Nanobody substitutions against ribosomal protein uL29

The binder covered a helical surface of the large ribosomal subunit protein uL29 from Bacteroidota, where exposed hydrophobic side chains lay among several arginines. Experiments might tell a different story, because all structures and binding outcomes here were computed, not measured.

Target sequence: MKKKGMDLKDLTLQELQDKLQEERASLTRMRFDHAVSPIESPADLNRKRKDVARVLTELRARELNANNAQ

Starting nanobody: QVQLVESGGGLVQAGGSLRLSCAASGFPVSLGDSGWYRQAPGKEREFVAAILARNGYPYYADSVKGRFTISRDNAKNTVYLQMNSLKPEDTAVYYCAVMRETGGSAGSYEVYWGQGTQVTVSS

Predicted complex (target, then binder):
Amino acid sequence: MKKKGMDLKDLTLQELQDKLQEERASLTRMRFDHAVSPIESPADLNRKRKDVARVLTELRARELNANNAQ
Amino acid sequence: QVQLVESGGGLVQAGGSLRLSCAASGFPVSLGDSGWYRQAPGKEREFVAAILARNGYPYYADSVKGRFTISRDNAKNTVYLQMNSLKPEDTAVYYCAVMRETGGSAGSYEVYWGQGTQVTVSS
């Protein structure tokens, strides 16, 4: 199985910021879609929420490392 | 208590433009993601565009990208959809939606819908 989403450490800061924007937009779209048709399981929403959290965690780690390197 | 009222729909020729407005009350649109959905006869309600509360970032369905622009005016508590280069396929009832996060670790939220405004694009 490929390490999908687990390669955040290979992304640049700009790529991480872009990915955060994409994941947040995707989550917003999924939440609206679920309100239109609540047929799907909430597991997909939880997975996307965790995807957003993983990107935020990496961005915060980058910010802390940059501050410490000063 | 949250109410959304769409306006600006109407009949327009293909290639024309319309601007939809969604006036919100009971909730500041700056605090929740907003969007537009549409429903053509006999079809499910489908995504058109959304704008993120956090930074005003807009995103669009592929079918409207480059033609439609979502925006908001926080002072008027209103969300807009500028629709250019309209096609007969854009004919639908357009619904405004606003998402209110209700808090908690589970990421709870509520979605509020307007009553819809009809857009008809004649060929």

Nanobody numbering is sequential, not Kabat or IMGT. In the starting model, CDR2 lay along target Q21 to R29, while CDR1 touched target T28. CDR3 and the framework enclosed target F32, A35 and V36, and binder E101 formed a salt bridge with target R31. Every substitution below was on the binder, and each variant was compared with the parent sequence, meaning the best design up to that point.

1. N55->D + G104->P. In CDR2, N55 only grazed target Q21, and G104 in CDR3 had no lasting contact. The variant was predicted to bind more strongly than the starting sequence and became the parent. D55 hydrogen bonded to target Q21, and the P104 backbone to target R49. Binder D33 also gained contact with target F32, L52 with target R24, and the A106 backbone with target R31. Proline may have stiffened the loop in a useful shape, although the two substitutions were not tested separately.

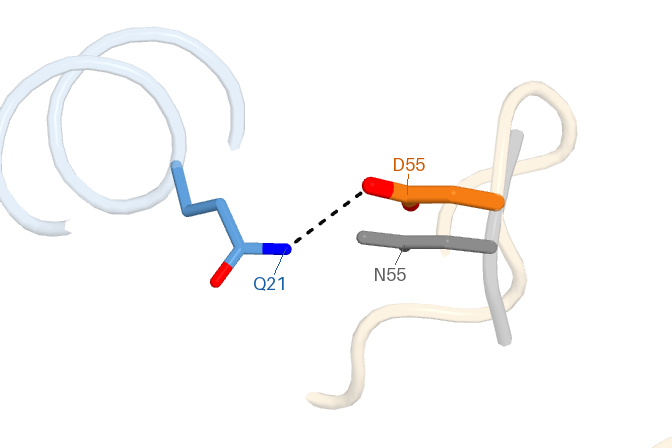
N55->D beside target Q21, with the old side chain in gray, the new one in orange and target residues in blue. Only one of the repeated predictions is pictured each time, with dashes for its possible hydrogen bonds; the discussion ignores those that don't recur across predictions.

2. D55->S + M99->E + A106->S. D55 hydrogen bonded to target Q21. In CDR3, M99 rested against target R31 and F32, while A106 touched target L45 and R49 and bonded to R31 through its backbone. Predicted binding trailed far behind that of the parent sequence, which was kept. No reliable bound structure emerged. Burying a carboxylate at 99 against a phenyl ring was a plausible cause, but the serines could have contributed.

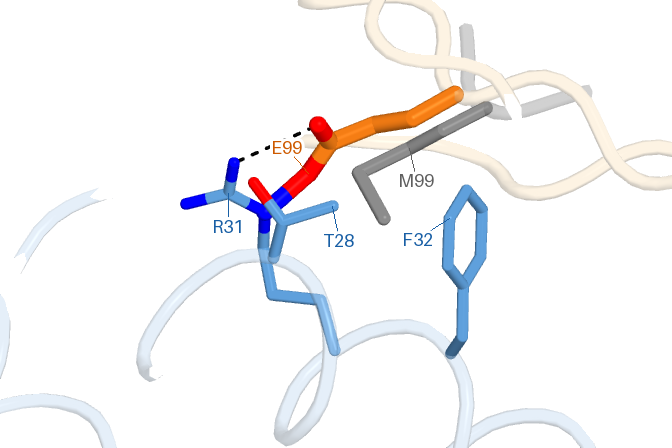
M99->E with target T28, R31 and F32.

3. V111->M. This CDR3 valine sat against target F32 and A35. With methionine there, modelled binding was greatly diminished, and the substitution was dropped. The complex could not be modelled with confidence. Since both residues are hydrophobic, shape was the likelier problem: the site seemed to suit a compact, branched side chain better than a longer one.

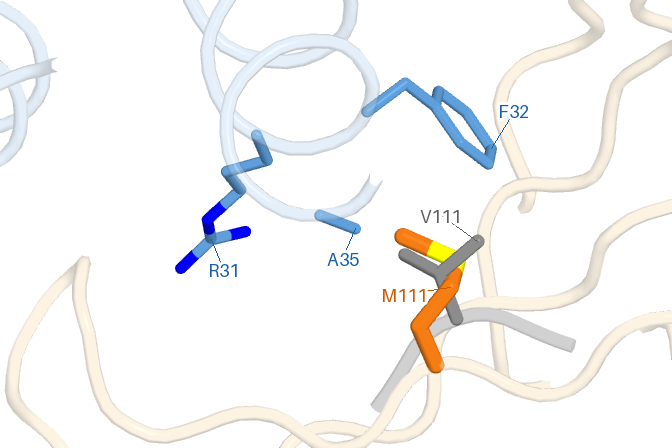
V111->M with target R31, F32 and A35.

4. Y59->F. In the parent sequence, this CDR2 tyrosine lay on target A25 and R29. Predicted affinity increased, and F59 was carried forward. The ring now touched target A25 and T28, while binder L52 lost its contact with A25. Removing the hydroxyl probably let the ring settle on the methyl groups of alanine and threonine without burying a polar atom.

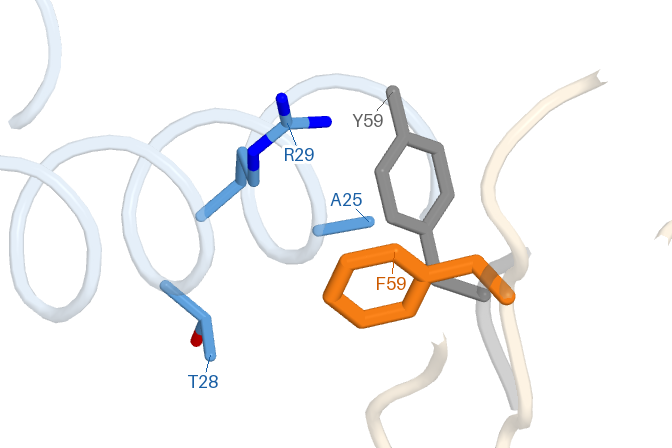
Y59->F with target A25, T28 and R29.

5. D33->H + D55->G. D33 in CDR1 hydrogen bonded to target T28 and touched both T28 and F32, while D55 bonded to target Q21. In the model, the variant seemed to bind about as strongly as the parent sequence, which stayed in place. H33 kept the packing, but both hydrogen bonds went. Binder R54 moved away from target R24, easing a possible charge repulsion, and A106 left target L45. Neither hydrogen bond appeared indispensable, though gains and losses may have cancelled.

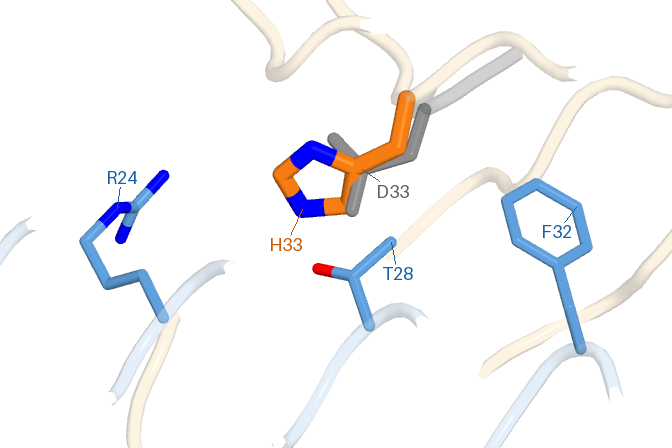
D33->H with target R24, T28 and F32.

6. D33->Q + A50->M + S105->R. D33 bonded to target T28 and touched F32. A50 in CDR2 scarcely reached target F32, and S105 in CDR3 brushed target R31 and R49. Computed binding fell below that of the parent sequence, so none was kept. M50 reached target A25, T28, R29 and F32, yet Q33 lacked the hydrogen bond and R105 found no stable partner. Packing was also lost between binder F59 and target T28, R54 and target R24, and A106 and target L45. The methionine may have gained its contacts by crowding its neighbors.

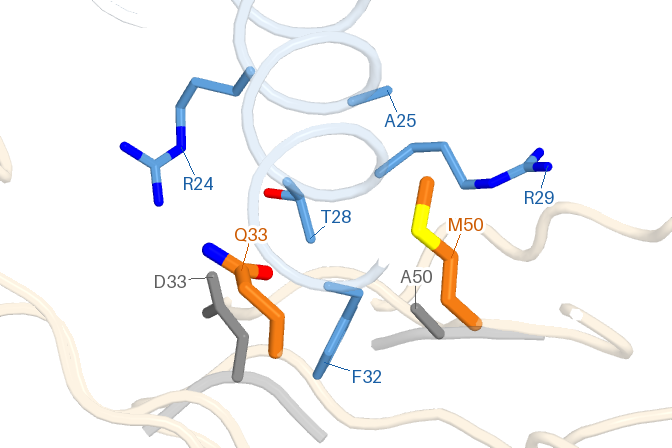
D33->Q + A50->M with target R24, A25, T28, R29 and F32.

7. R54->I + D55->N + F59->Y. In CDR2, R54 leaned on target R24 despite their shared positive charge, D55 bonded to target Q21, and F59 covered target A25 and T28. Binding was predicted to be diminished, and the parent sequence stood. I54 hardly reached target R24, N55 kept the hydrogen bond, and Y59 shifted from target T28 to R29. Undoing variant 4 was the most likely source of the loss.

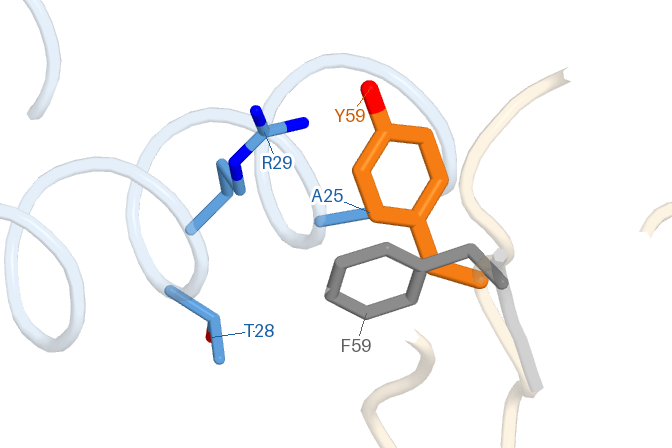
F59->Y with target A25, T28 and R29.

8. S34->I + Y57->F + F59->L. S34 in CDR1 was at the fringe of target F32, Y57 in CDR2 lay on target Q21 and A25, and F59 on A25 and T28. Modelled affinity decreased sharply, and all three were discarded. I34 and F57 touched what their predecessors had, but L59 kept only target A25. Binder M99 gained target T28, while R54 left target R24 and V111 left target F32. Losing the flat ring at 59 may have loosened the fit, or the bulkier residue at 34 may have disturbed the nanobody itself.

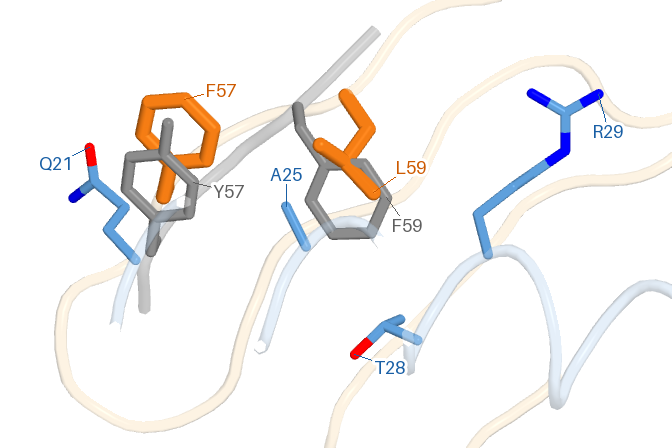
Y57->F + F59->L with target Q21, A25, T28 and R29.

9. Y109->F. This CDR3 tyrosine lay against target R31 and hydrogen bonded to its backbone. The variant was expected to bind about as strongly as the parent sequence, and Y109 remained. F109 gave up the hydrogen bond but stayed on target R31 and also touched H34. The hydroxyl therefore seemed dispensable, perhaps because the added packing made up for it.

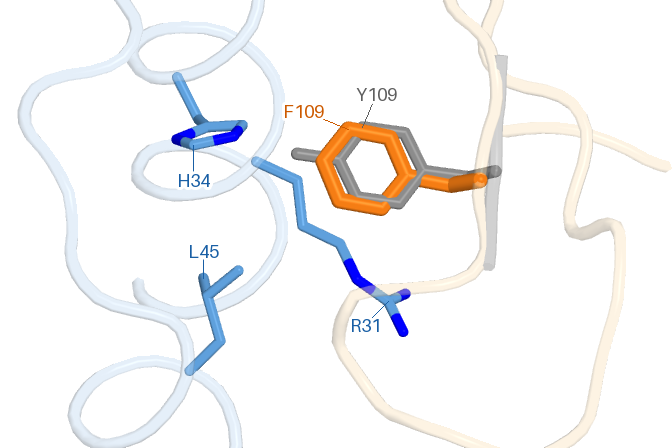
Y109->F with target R31, H34 and L45.

10. L52->D + D55->A. L52 in CDR2 spanned target R24 and T28, and D55 bonded to target Q21. Predicted binding trailed that of the parent sequence, which was retained. D52 touched only target R24, without forming a salt bridge, and A55 merely grazed the same arginine. Because variant 5 had tolerated losing D55, replacing the leucine's hydrophobic contact with a charge was the likelier cost.

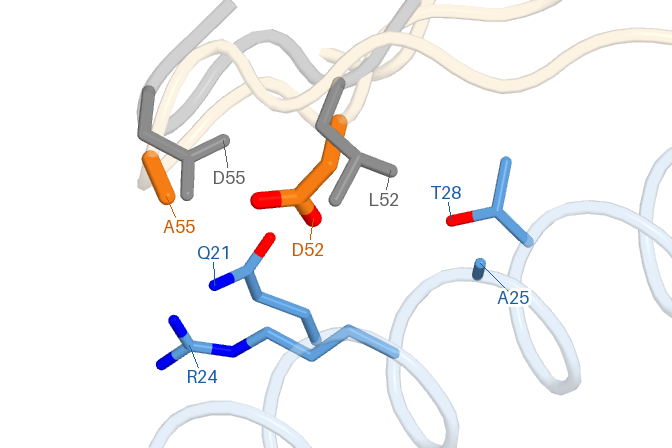
L52->D + D55->A with target Q21, R24, A25 and T28.

11. S34->F + Y57->P. S34 made only marginal contact with target F32, while Y57 covered target Q21 and A25. Computed binding was diminished, and the pair was not adopted. F34 added no real contact despite its size, and P57 retained only target Q21. Proline offered less surface and may have distorted CDR2, although a bulky residue at 34 was again an alternative explanation.

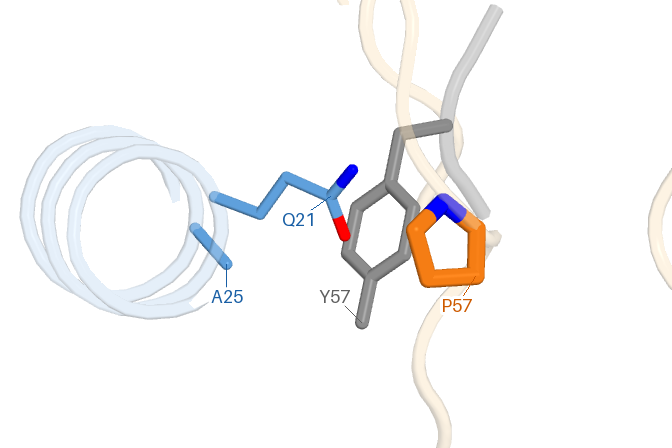
Y57->P with target Q21 and A25.

12. R54->S + F59->Y. R54 touched target R24, and F59 lay on target A25 and T28. Predicted affinity decreased relative to the parent sequence, so both original residues stayed. S54 removed the like-charge pairing but hardly reached target R24, and Y59 again traded target T28 for R29. Together with variants 4 and 7, this pointed to a preference for phenylalanine over tyrosine at 59.

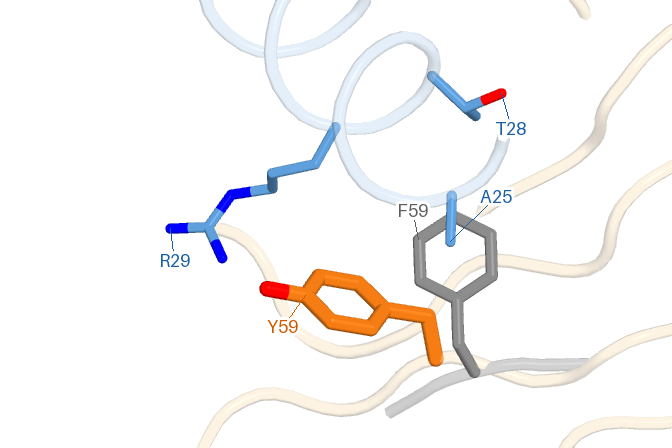
F59->Y with target A25, T28 and R29.

13. R54->I. The arginine rested against target R24, placing two positive charges close together. By the model's estimate, the variant bound about as strongly as the parent sequence and did not replace it. I54 kept the packing without the charge. Any repulsion was therefore probably modest, and isoleucine alone seemed unlikely to explain the loss in variant 7.

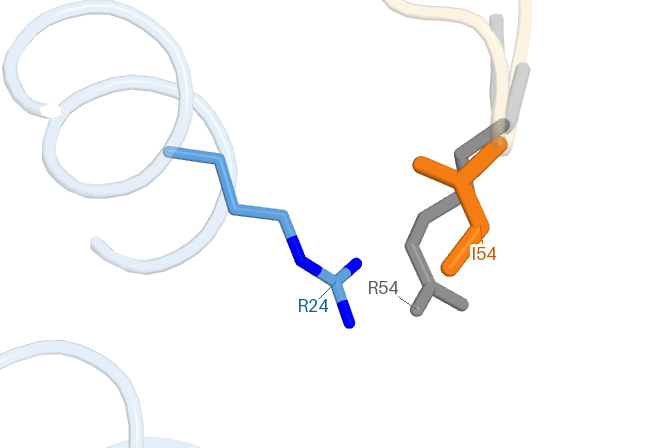
R54->I with target R24.

14. S105->R + G107->T + Y109->I. Within CDR3, S105 brushed target R31 and R49, G107 brushed target L45, and Y109 touched R31 and bonded to its backbone. Modelled binding resembled that of the parent sequence, which was left unchanged. R105 and T107 made no persistent contacts, I109 kept only the packing on target R31, and binder A106 lost target L45 and R49. The contacts did not explain why these losses were tolerated.

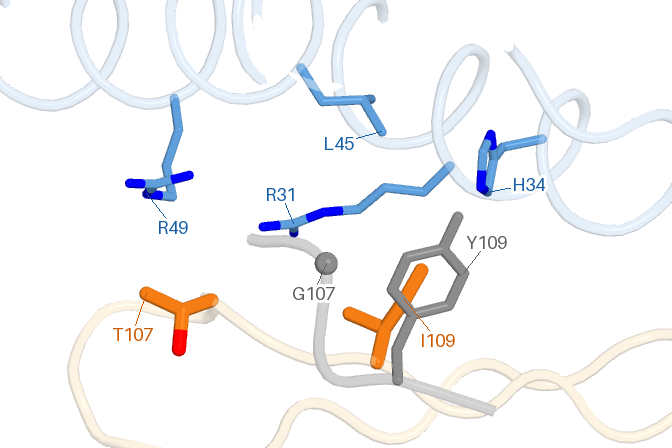
G107->T + Y109->I with target R31, H34, L45 and R49.

15. D33->W. The aspartate sat against target T28 and F32, with a hydrogen bond to T28. Predicted binding was severely diminished, and D33 was kept. The model found no dependable binding arrangement. Histidine had been accommodated in variant 5, so the much larger indole probably exceeded the available space.

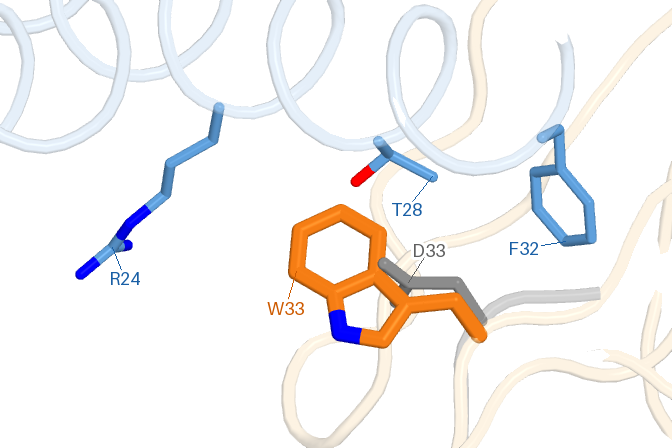
D33->W with target R24, T28 and F32.

16. R54->W + V111->F. R54 lay against target R24, and V111 against target F32 and A35. Computed affinity dropped far below that of the parent sequence, and neither was retained. W54 still touched target R24. F111 added target R31 to its contacts, but binder Y109 lost its hydrogen bond to that residue's backbone. As in variant 3, crowding at 111 was a likely cause, though the tryptophan could not be ruled out.

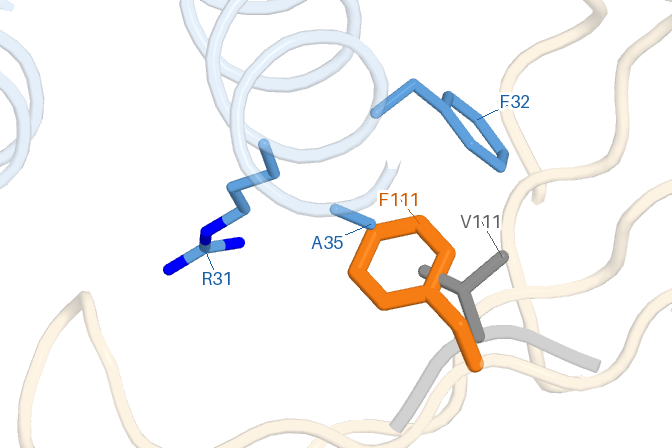
V111->F with target R31, F32 and A35.

17. R54->I + G107->A + Y109->F. R54 touched target R24, G107 skimmed target L45, and Y109 touched target R31 and bonded to its backbone. The variant was predicted to bind more strongly than the parent sequence, and all three were kept. I54 packed against target R24, A107 reached target P42, and F109 lay on target R31 and H34. Binder S105 also gained a hydrogen bond to target N46. I54 and F109 had each been neutral alone, so the gain may have come from the alanine's methyl group or from the combination.

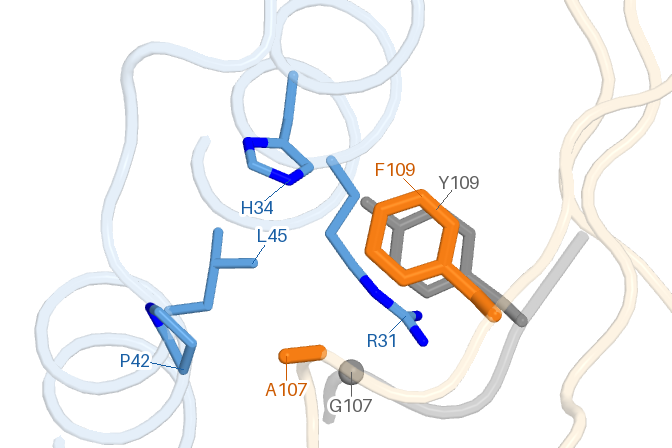
G107->A + Y109->F with target R31, H34, P42 and L45.

Variant 17 was the best design overall, carrying R54->I + N55->D + Y59->F + G104->P + G107->A + Y109->F. It was predicted to bind far better than the starting nanobody, with moderate confidence in the modelled interface.

Final sequence: QVQLVESGGGLVQAGGSLRLSCAASGFPVSLGDSGWYRQAPGKEREFVAAILAIDGYPFYADSVKGRFTISRDNAKNTVYLQMNSLKPEDTAVYYCAVMRETGPSAASFEVYWGQGTQVTVSS

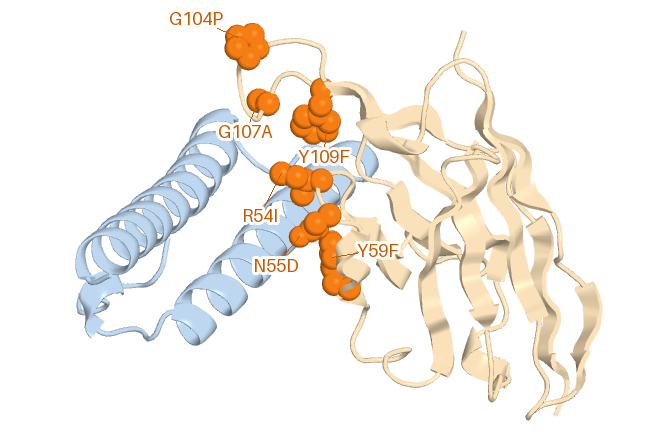
The final complex, with the target in pale blue, the binder in pale orange and side chains that differ from the start as orange spheres.

For this target, the predictions favored a close hydrophobic fit around target F32, A35 and V36, supplied by binder Y37, A97, M99, V111 and W113. Binder R45 on target V36, F47 on target R29 and the salt bridge from E101 to target R31 completed that core, although only M99 and V111 among these residues were varied. Along target Q21 to R29, the models favored leucine at binder position 52, an aromatic ring at 57 and, most clearly, phenylalanine at 59. Position 33 suited aspartate and tolerated histidine, while 54 and 109 accepted uncharged, hydrophobic replacements. In CDR3, the favored combination of P104, S105, A106 and A107 reached target P42, L45, N46 and R49 through small side chains and backbone hydrogen bonds.

The clearest things to avoid, by these predictions, were a side chain larger than valine at 111, tryptophan at 33 and tyrosine at 59. Acidic residues at 52 or 99, bulk at 34 or 50, proline at 57 and leucine at 59 were also suspect, but appeared only alongside other substitutions.